Scientist: What surface does this nanobody cover on its target, an HNH endonuclease from a Chloroflexota bacterium?

The target sequence is: MSRISRKLRSRIAAQARYRCGYCQTQEIVSGIPLTVEHIKPIAHGGSDNEENIWLSCRLCNETKGTLEKFLDAKTGKVVPLFNPRTQLWGEHFTWDETAVIIAGKTAVGRATVAALSLNSELRVRSRAIWVEAGWHPPSGFDKKDEL

The starting nanobody is: QVQLVESGGGLVQAGGSLRLSCAASGNISKYDLMGWYRQTPGSQRELVATILRKSFDYAGNTNYVDSVKGRFTISGDNAKNTVYLQMSSLKPEDTAVYYCNLGNLELVESGNYDYWGQGTQVTVSS

Co-folded model of the target and the binder:
Amino acid sequence: MSRISRKLRSRIAAQARYRCGYCQTQEIVSGIPLTVEHIKPIAHGGSDNEENIWLSCRLCNETKGTLEKFLDAKTGKVVPLFNPRTQLWGEHFTWDETAVIIAGKTAVGRATVAALSLNSELRVRSRAIWVEAGWHPPSGFDKKDEL
Amino acid sequence: QVQLVESGGGLVQAGGSLRLSCAASGNISKYDLMGWYRQTPGSQRELVATILRKSFDYAGNTNYVDSVKGRFTISGDNAKNTVYLQMSSLKPEDTAVYYCNLGNLELVESGNYDYWGQGTQVTVSS
């Protein structure tokens, strides 16, 4: 349960450019409002303070649940999930040539792709349709990650 | 005391399929992760696939090594404390002893808290 102010939510939404912190799904393209994302889950003592808050799509939010870390199959190590408030998306992930697959570039990126099922069939099929329509990948995708 | 019993290995021709099963017995409440690893002689055990136990019923939070993606599927059954590995489109390079693993996402610096099965041989002939 999150009870952040409308002003705080609006600021964070602008900072996130109205995209899911994990899969980059654009709110306007999906037509579904992004959900408040707790970096550290409330169930594990996370707060509603701005430093613990971002936005995610419903699929990423539900699949992540209370996870804070996951196994990277390549290295065999358990690592923290990507933190969209403090880390740059482009340092940990990249789109493939067709922009429908998210590839993890680091242990954190690979673990996050697996933990949140970022390349499930439904997600890939949706992205393919959005690419065909000219709506995906997000405008300024590489430059957004500069922040 | 936890015991892991693997089954389903065997000899199969390339392109064929096998389904491995691993049933966990005993008190496994402290463990959140099950999976399959494989090993060939002279090599280290390689992760094949893992799944969180909490996600058995909705097929979430799985992990696969790149060489098996699209060919292998991990799943589980919470009522039986059993994890499965459905292997399709098998290749000779999949030949190995397959081990069931029960562990958790926490790394413990002071000890081995994982349990391993005895292993089951999978042999893929060309």

Colleague: It covers a largely hydrophobic patch around target Leu67, Phe70, Leu71 and Ala73, using binder Leu47, Thr50, Leu52 and Leu105. Alongside, binder Glu106 pairs with target Lys69. Every structure and outcome here is computed, with no experimental confirmation.

Scientist: What happens to affinity with the binder substitutions Thr50 to Lys, Leu52 to Gly and Leu105 to Val?

Colleague: Predicted affinity falls sharply. Originally, Thr50 rests against target Leu71, Leu52 against Leu67 and Phe70, and Leu105 against Phe70. Shrinking the leucines and adding charge may spoil this hydrophobic fit, but the variant has no reliable pose to inspect.

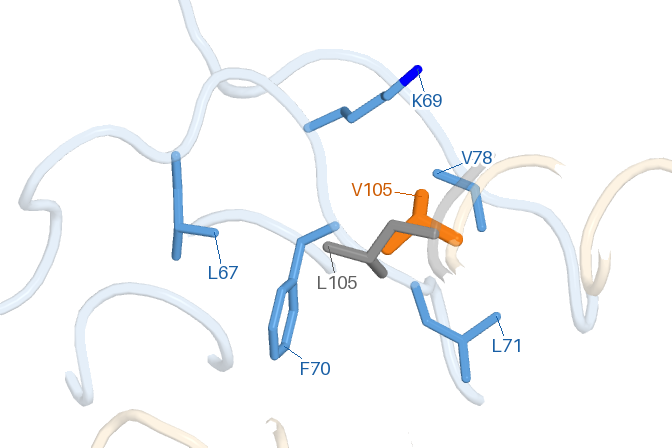
Leu105 to Val near target Phe70 and Val78, with the old side chain gray, the new orange and target residues blue. Here and below, any dashes link polar atoms that lie close in one sampled model; the text follows the consensus of the predictions, so the two can differ.

Scientist: Does Glu106 to Asp with Glu109 to Gln help, hurt or make no difference?

Colleague: It helps predicted binding. In CDR3, the shorter Asp106 keeps the salt bridge to target Lys69. Glu109 has no stable contact, whereas Gln109 hydrogen-bonds to Lys69 and lies against target Val78, plausibly contributing. This becomes the parent sequence, on which further substitutions build.

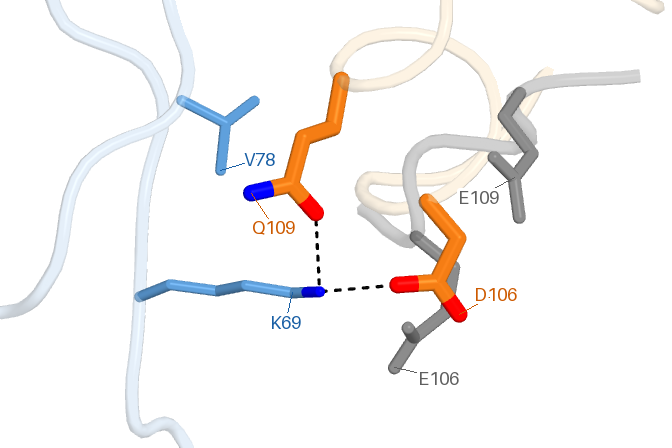
Glu109 to Gln and Glu106 to Asp beside target Lys69 and Val78.

Scientist: Is binding preserved, improved or reduced after Lys54 to Ala and Gln109 to Asp?

Colleague: Reduced, in the prediction. Ala54 gives up a faint contact with target Leu67, while Asp109 loses the hydrogen bond to Lys69 and only grazes Val78. In this pose, aspartate may be too short to replace glutamine.

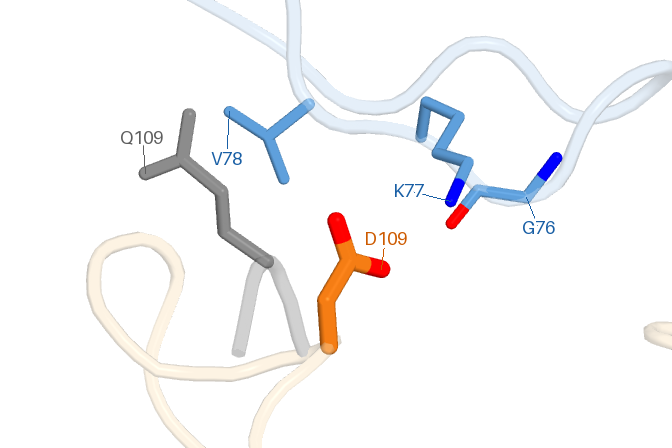
Gln109 to Asp near target Gly76, Lys77 and Val78.

Scientist: Do Tyr31 to Asn, Asp32 to Asn and Arg53 to Lys make a better binder?

Colleague: No, a much worse one is predicted. None of the replaced residues steadily touches the target, and the variant cannot be placed with confidence, so contacts don't explain this trial.

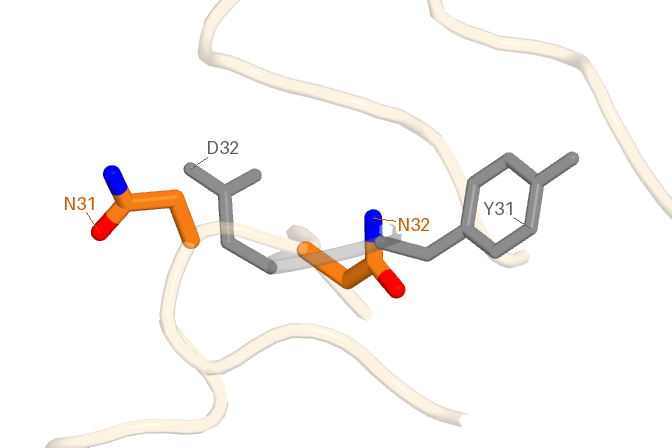
Tyr31 to Asn and Asp32 to Asn, with no target residue close enough to draw.

Scientist: How do Lys54 to Gly, Tyr58 to Phe and Leu105 to Ala alter recognition?

Colleague: Modelled recognition worsens greatly, leaving no dependable pose. In the parent sequence, Lys54 brushes target Leu67, Tyr58 has no lasting contact, and Leu105 sits against Phe70. Losing leucine's bulk there is a plausible cause, though it isn't isolated.

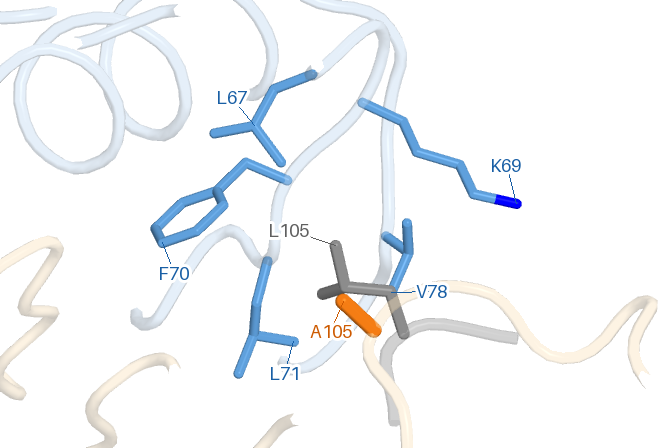
Leu105 to Ala near target Phe70, Leu71 and Val78.

Scientist: Where does affinity go with Leu52 to Tyr, Val108 to Ala and Gln109 to Glu?

Colleague: Computed affinity drops steeply. Tyr52 keeps target Leu67 but loses Phe70, and the smaller Ala108 scarcely reaches Val78. Glu109 turns the hydrogen bond with Lys69 into a salt bridge, and binder Thr50 gains target Leu71, but the lost packing seems to matter more.

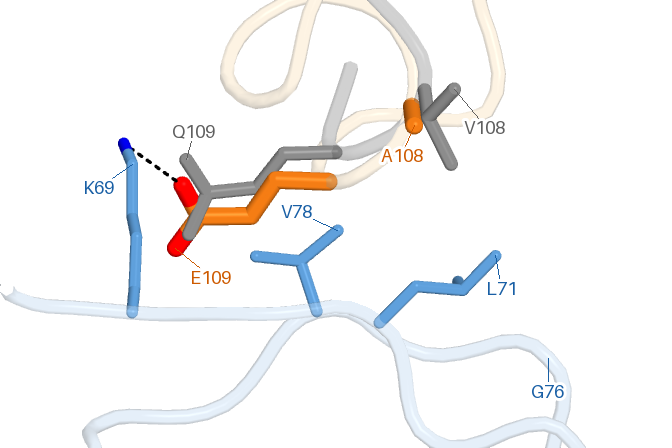
Gln109 to Glu and Val108 to Ala near target Lys69 and Val78.

Scientist: How would you rate Leu105 to Pro, Asp106 to Glu and Val108 to Tyr?

Colleague: They hurt predicted binding badly. The replaced residues meet target Phe70, Lys69 and Val78, respectively, and the variant's placement is uncertain. Glutamate at 106 already suits the starting design, so proline's backbone constraint or tyrosine's bulk seems likelier to blame.

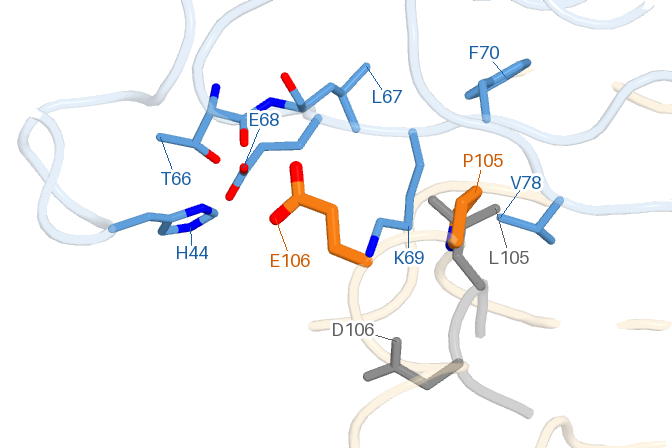
Leu105 to Pro and Asp106 to Glu near target Leu67, Lys69 and Phe70.

Scientist: Is binding improved, reduced or preserved with Tyr31 to Asn, Gly103 to Ile and Asp114 to Asn?

Colleague: Predicted binding improves, and all three enter the parent sequence. None of the old residues has a steady contact. Now Asn31 hydrogen-bonds to target Thr66 and touches Leu67, Ile103 supplies a hydrophobic side chain against Val78, and Asn114 remains unengaged.

The pose also shifts. Binder Leu33 gains target Phe70 and Leu71, and Lys54 bonds to the target's Thr63 backbone, while binder Leu47 leaves Leu71 and binder Asn61 leaves Thr63 and Phe70. Asn31 also appears in an earlier losing trial, so its companions probably matter.

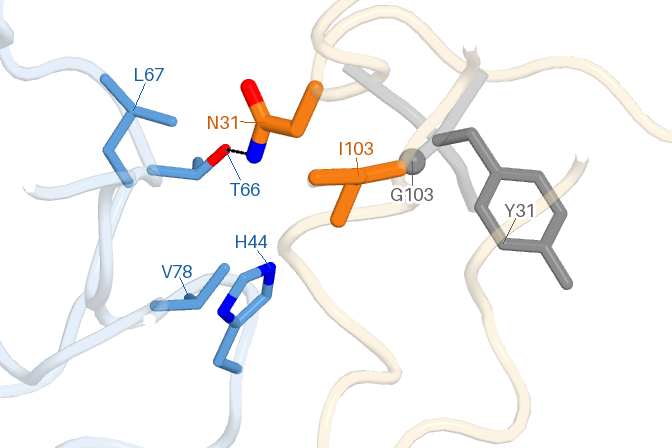
Tyr31 to Asn and Gly103 to Ile with target Thr66, Leu67 and Val78.

Scientist: Is the binder better with Leu33 to Val, Leu52 to Val and Lys54 to Trp?

Colleague: No, it is predicted to be far worse. Both valines keep target Phe70, but Val33 loses Leu71 and Val52 loses Leu67, suggesting insufficient reach. Trp54 leans on target Thr63 without lysine's backbone hydrogen bonds. Binder Asn31 also loses Leu67, although Ile103 gains Leu71 and Val108 gains Lys69.

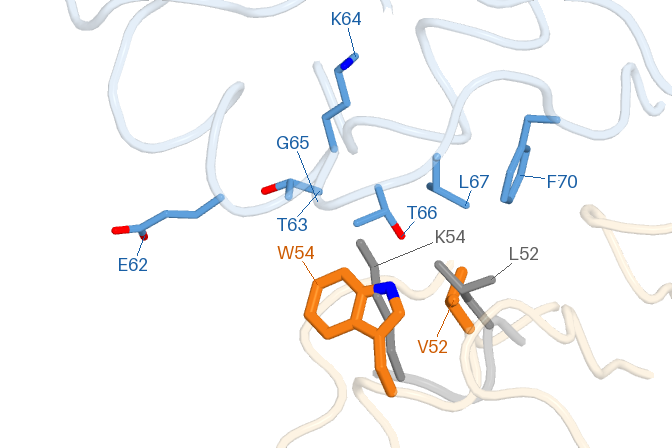
Lys54 to Trp and Leu52 to Val near target Thr63, Lys64, Leu67 and Phe70.

Scientist: What do Leu52 to Met and Asp106 to Phe do to recognition?

Colleague: It worsens markedly in the model. Asp106 now only skims target His44 and Thr66, whereas Phe106 settles against His44 and Leu67. However, Met52 keeps only Phe70, Asn31 loses Thr66 and Leu67, and Lys54 loses its Thr63 bond. The bulky ring may displace other binder residues around Leu67.

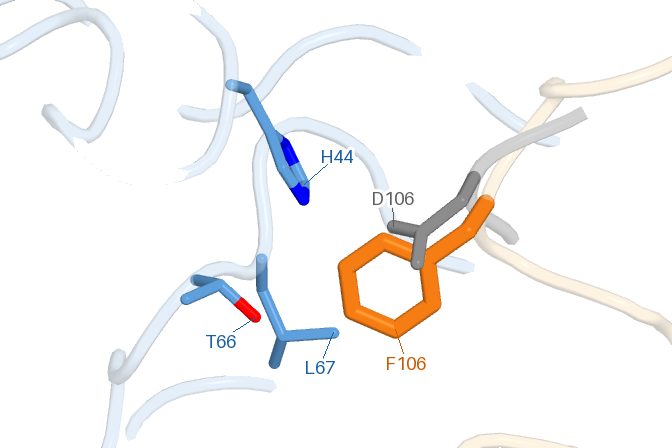
Asp106 to Phe beside target His44, Thr66 and Leu67.

Scientist: What happens to affinity with Lys54 to Ala, Tyr58 to Gly and Gln109 to Asp?

Colleague: Predicted affinity rises, and this becomes the parent sequence. Gln109 has no stable partner in the shifted pose, while Asp109 forms a salt bridge with target Lys69. That may outweigh Ala54 losing the backbone bonds to target Thr63 and Lys64. Position 58 has no steady contact either way. The same substitutions at 54 and 109 fare worse earlier, so the new pose or Gly58 may make the difference.

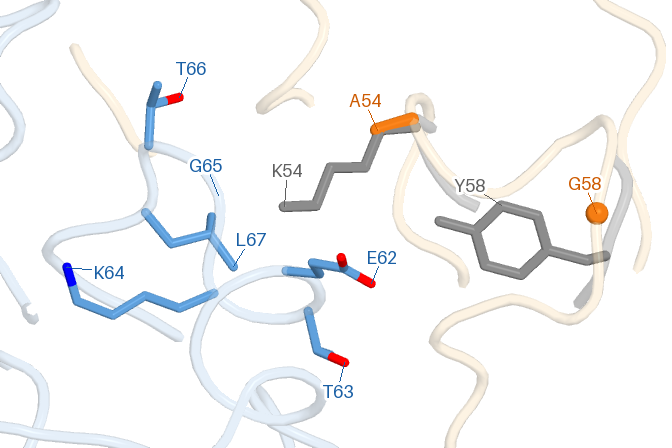
Lys54 to Ala and Tyr58 to Gly near target Thr63, Lys64 and Leu67.

Scientist: Are Asn31 to Tyr, Thr50 to Trp and Leu105 to Trp helpful, harmful or neutral?

Colleague: Very harmful to predicted binding. In the parent sequence, Asn31 engages target Thr66 and Leu67, Thr50 grazes Leu71, and Leu105 spans Phe70 and Val78. Large aromatic rings may overcrowd this interface, though no trustworthy pose shows how.

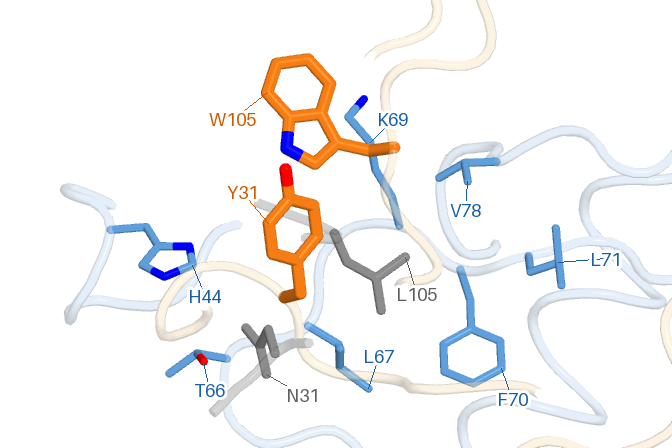
Leu105 to Trp and Asn31 to Tyr near target Thr66, Leu67, Phe70 and Val78.

Scientist: Do Asn31 to Pro, Val108 to Pro and Asp109 to Gln preserve, improve or reduce binding?

Colleague: They greatly reduce modelled binding. Pro31 keeps target Leu67 but lacks the amide that bonds to Thr66. Pro108 and Leu105 come off Val78, and neutral Gln109 forfeits the Lys69 salt bridge. New contacts from binder Leu52 to target Phe70 and binder Asn61 to target Ser117 apparently cannot compensate.

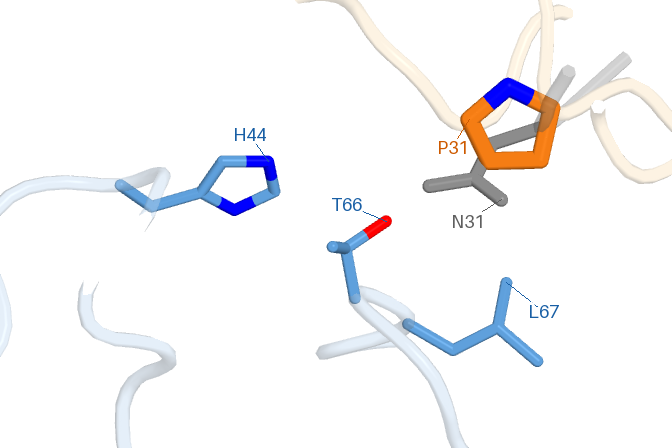
Asn31 to Pro beside target His44, Thr66 and Leu67.

Scientist: Does combining Leu33 to Glu, Asp106 to Tyr and Val108 to Pro give a better binder?

Colleague: No, the prediction is much worse, with no credible pose. Leu33 normally covers target Phe70 and Leu71, where burying a charge would probably be costly. Replacing Val108 against Val78, or Asp106 near His44 and Thr66, could also contribute.

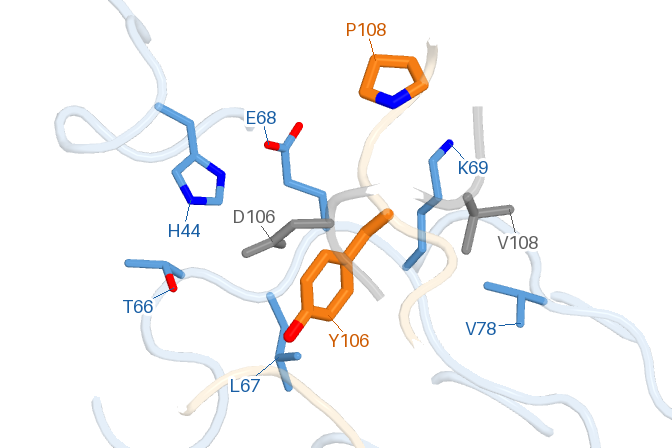
Asp106 to Tyr and Val108 to Pro near target His44, Thr66, Lys69 and Val78.

Scientist: How does recognition respond to Leu52 to Ile, Asp106 to Leu and Asp109 to Glu?

Colleague: Predicted recognition worsens severely, despite similar local contacts. Ile52 retains target Leu67, Leu106 brushes His44, and Glu109 still pairs with Lys69. Elsewhere, binder Asn61 gains packing against target Ala115, but Asn31 loses Thr66 and Leu67, so the damage may be indirect.

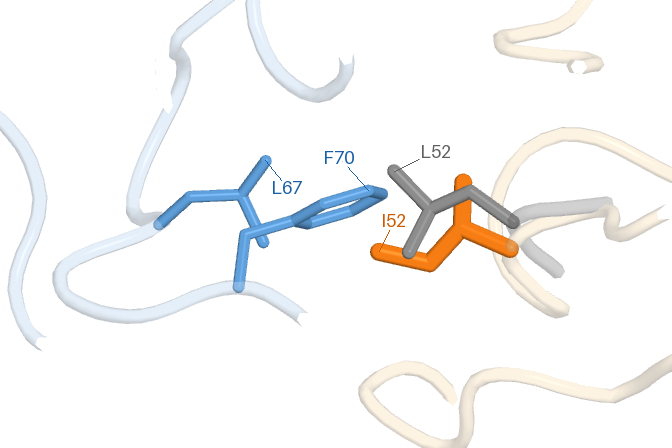
Leu52 to Ile beside target Leu67 and Phe70.

Scientist: Which design is best overall?

Colleague: The one carrying Tyr31 to Asn, Lys54 to Ala, Tyr58 to Gly, Gly103 to Ile, Glu106 to Asp, Glu109 to Asp and Asp114 to Asn. It is predicted to bind far better than the start, with a confidently modelled interface.

Its sequence is: QVQLVESGGGLVQAGGSLRLSCAASGNISKNDLMGWYRQTPGSQRELVATILRASFDGAGNTNYVDSVKGRFTISGDNAKNTVYLQMSSLKPEDTAVYYCNLINLDLVDSGNYNYWGQGTQVTVSS

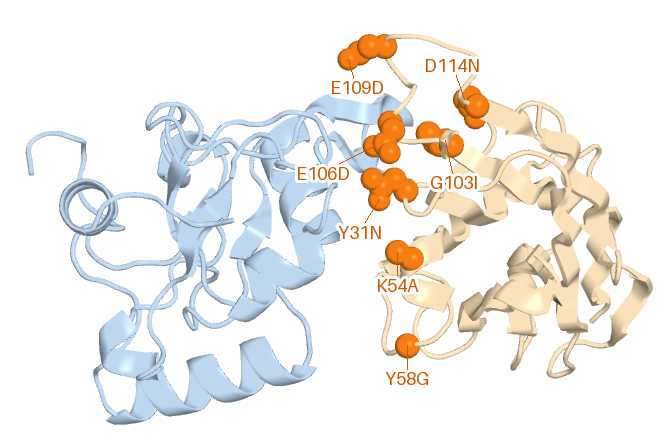
The final complex, with the target pale blue, the binder pale orange and side chains differing from the start as orange spheres.

Scientist: So what does this target want from a binder?

Colleague: The predictions favor aliphatic side chains over its hydrophobic patch: binder Leu33 on target Phe70 and Leu71, Leu52 on Leu67, Leu105 on Phe70 and Val78, and Ile103 and Val108 on Val78. Around these, they favor an amide at binder 31 for target Thr66 and, in the final pose, aspartate at 109 for Lys69. The framework contributes too, with Leu47 on target Ala73, Asn63 on Ala114, and Asn61 bonding to the backbone of Ala114 and Ala115.

They disfavor shortening or reshaping the leucines at binder 33, 52 and 105, large hydrophobic residues at 106, and proline at 31, 105 or 108. Since every trial combines substitutions, these preferences remain inferences that may change with the pose.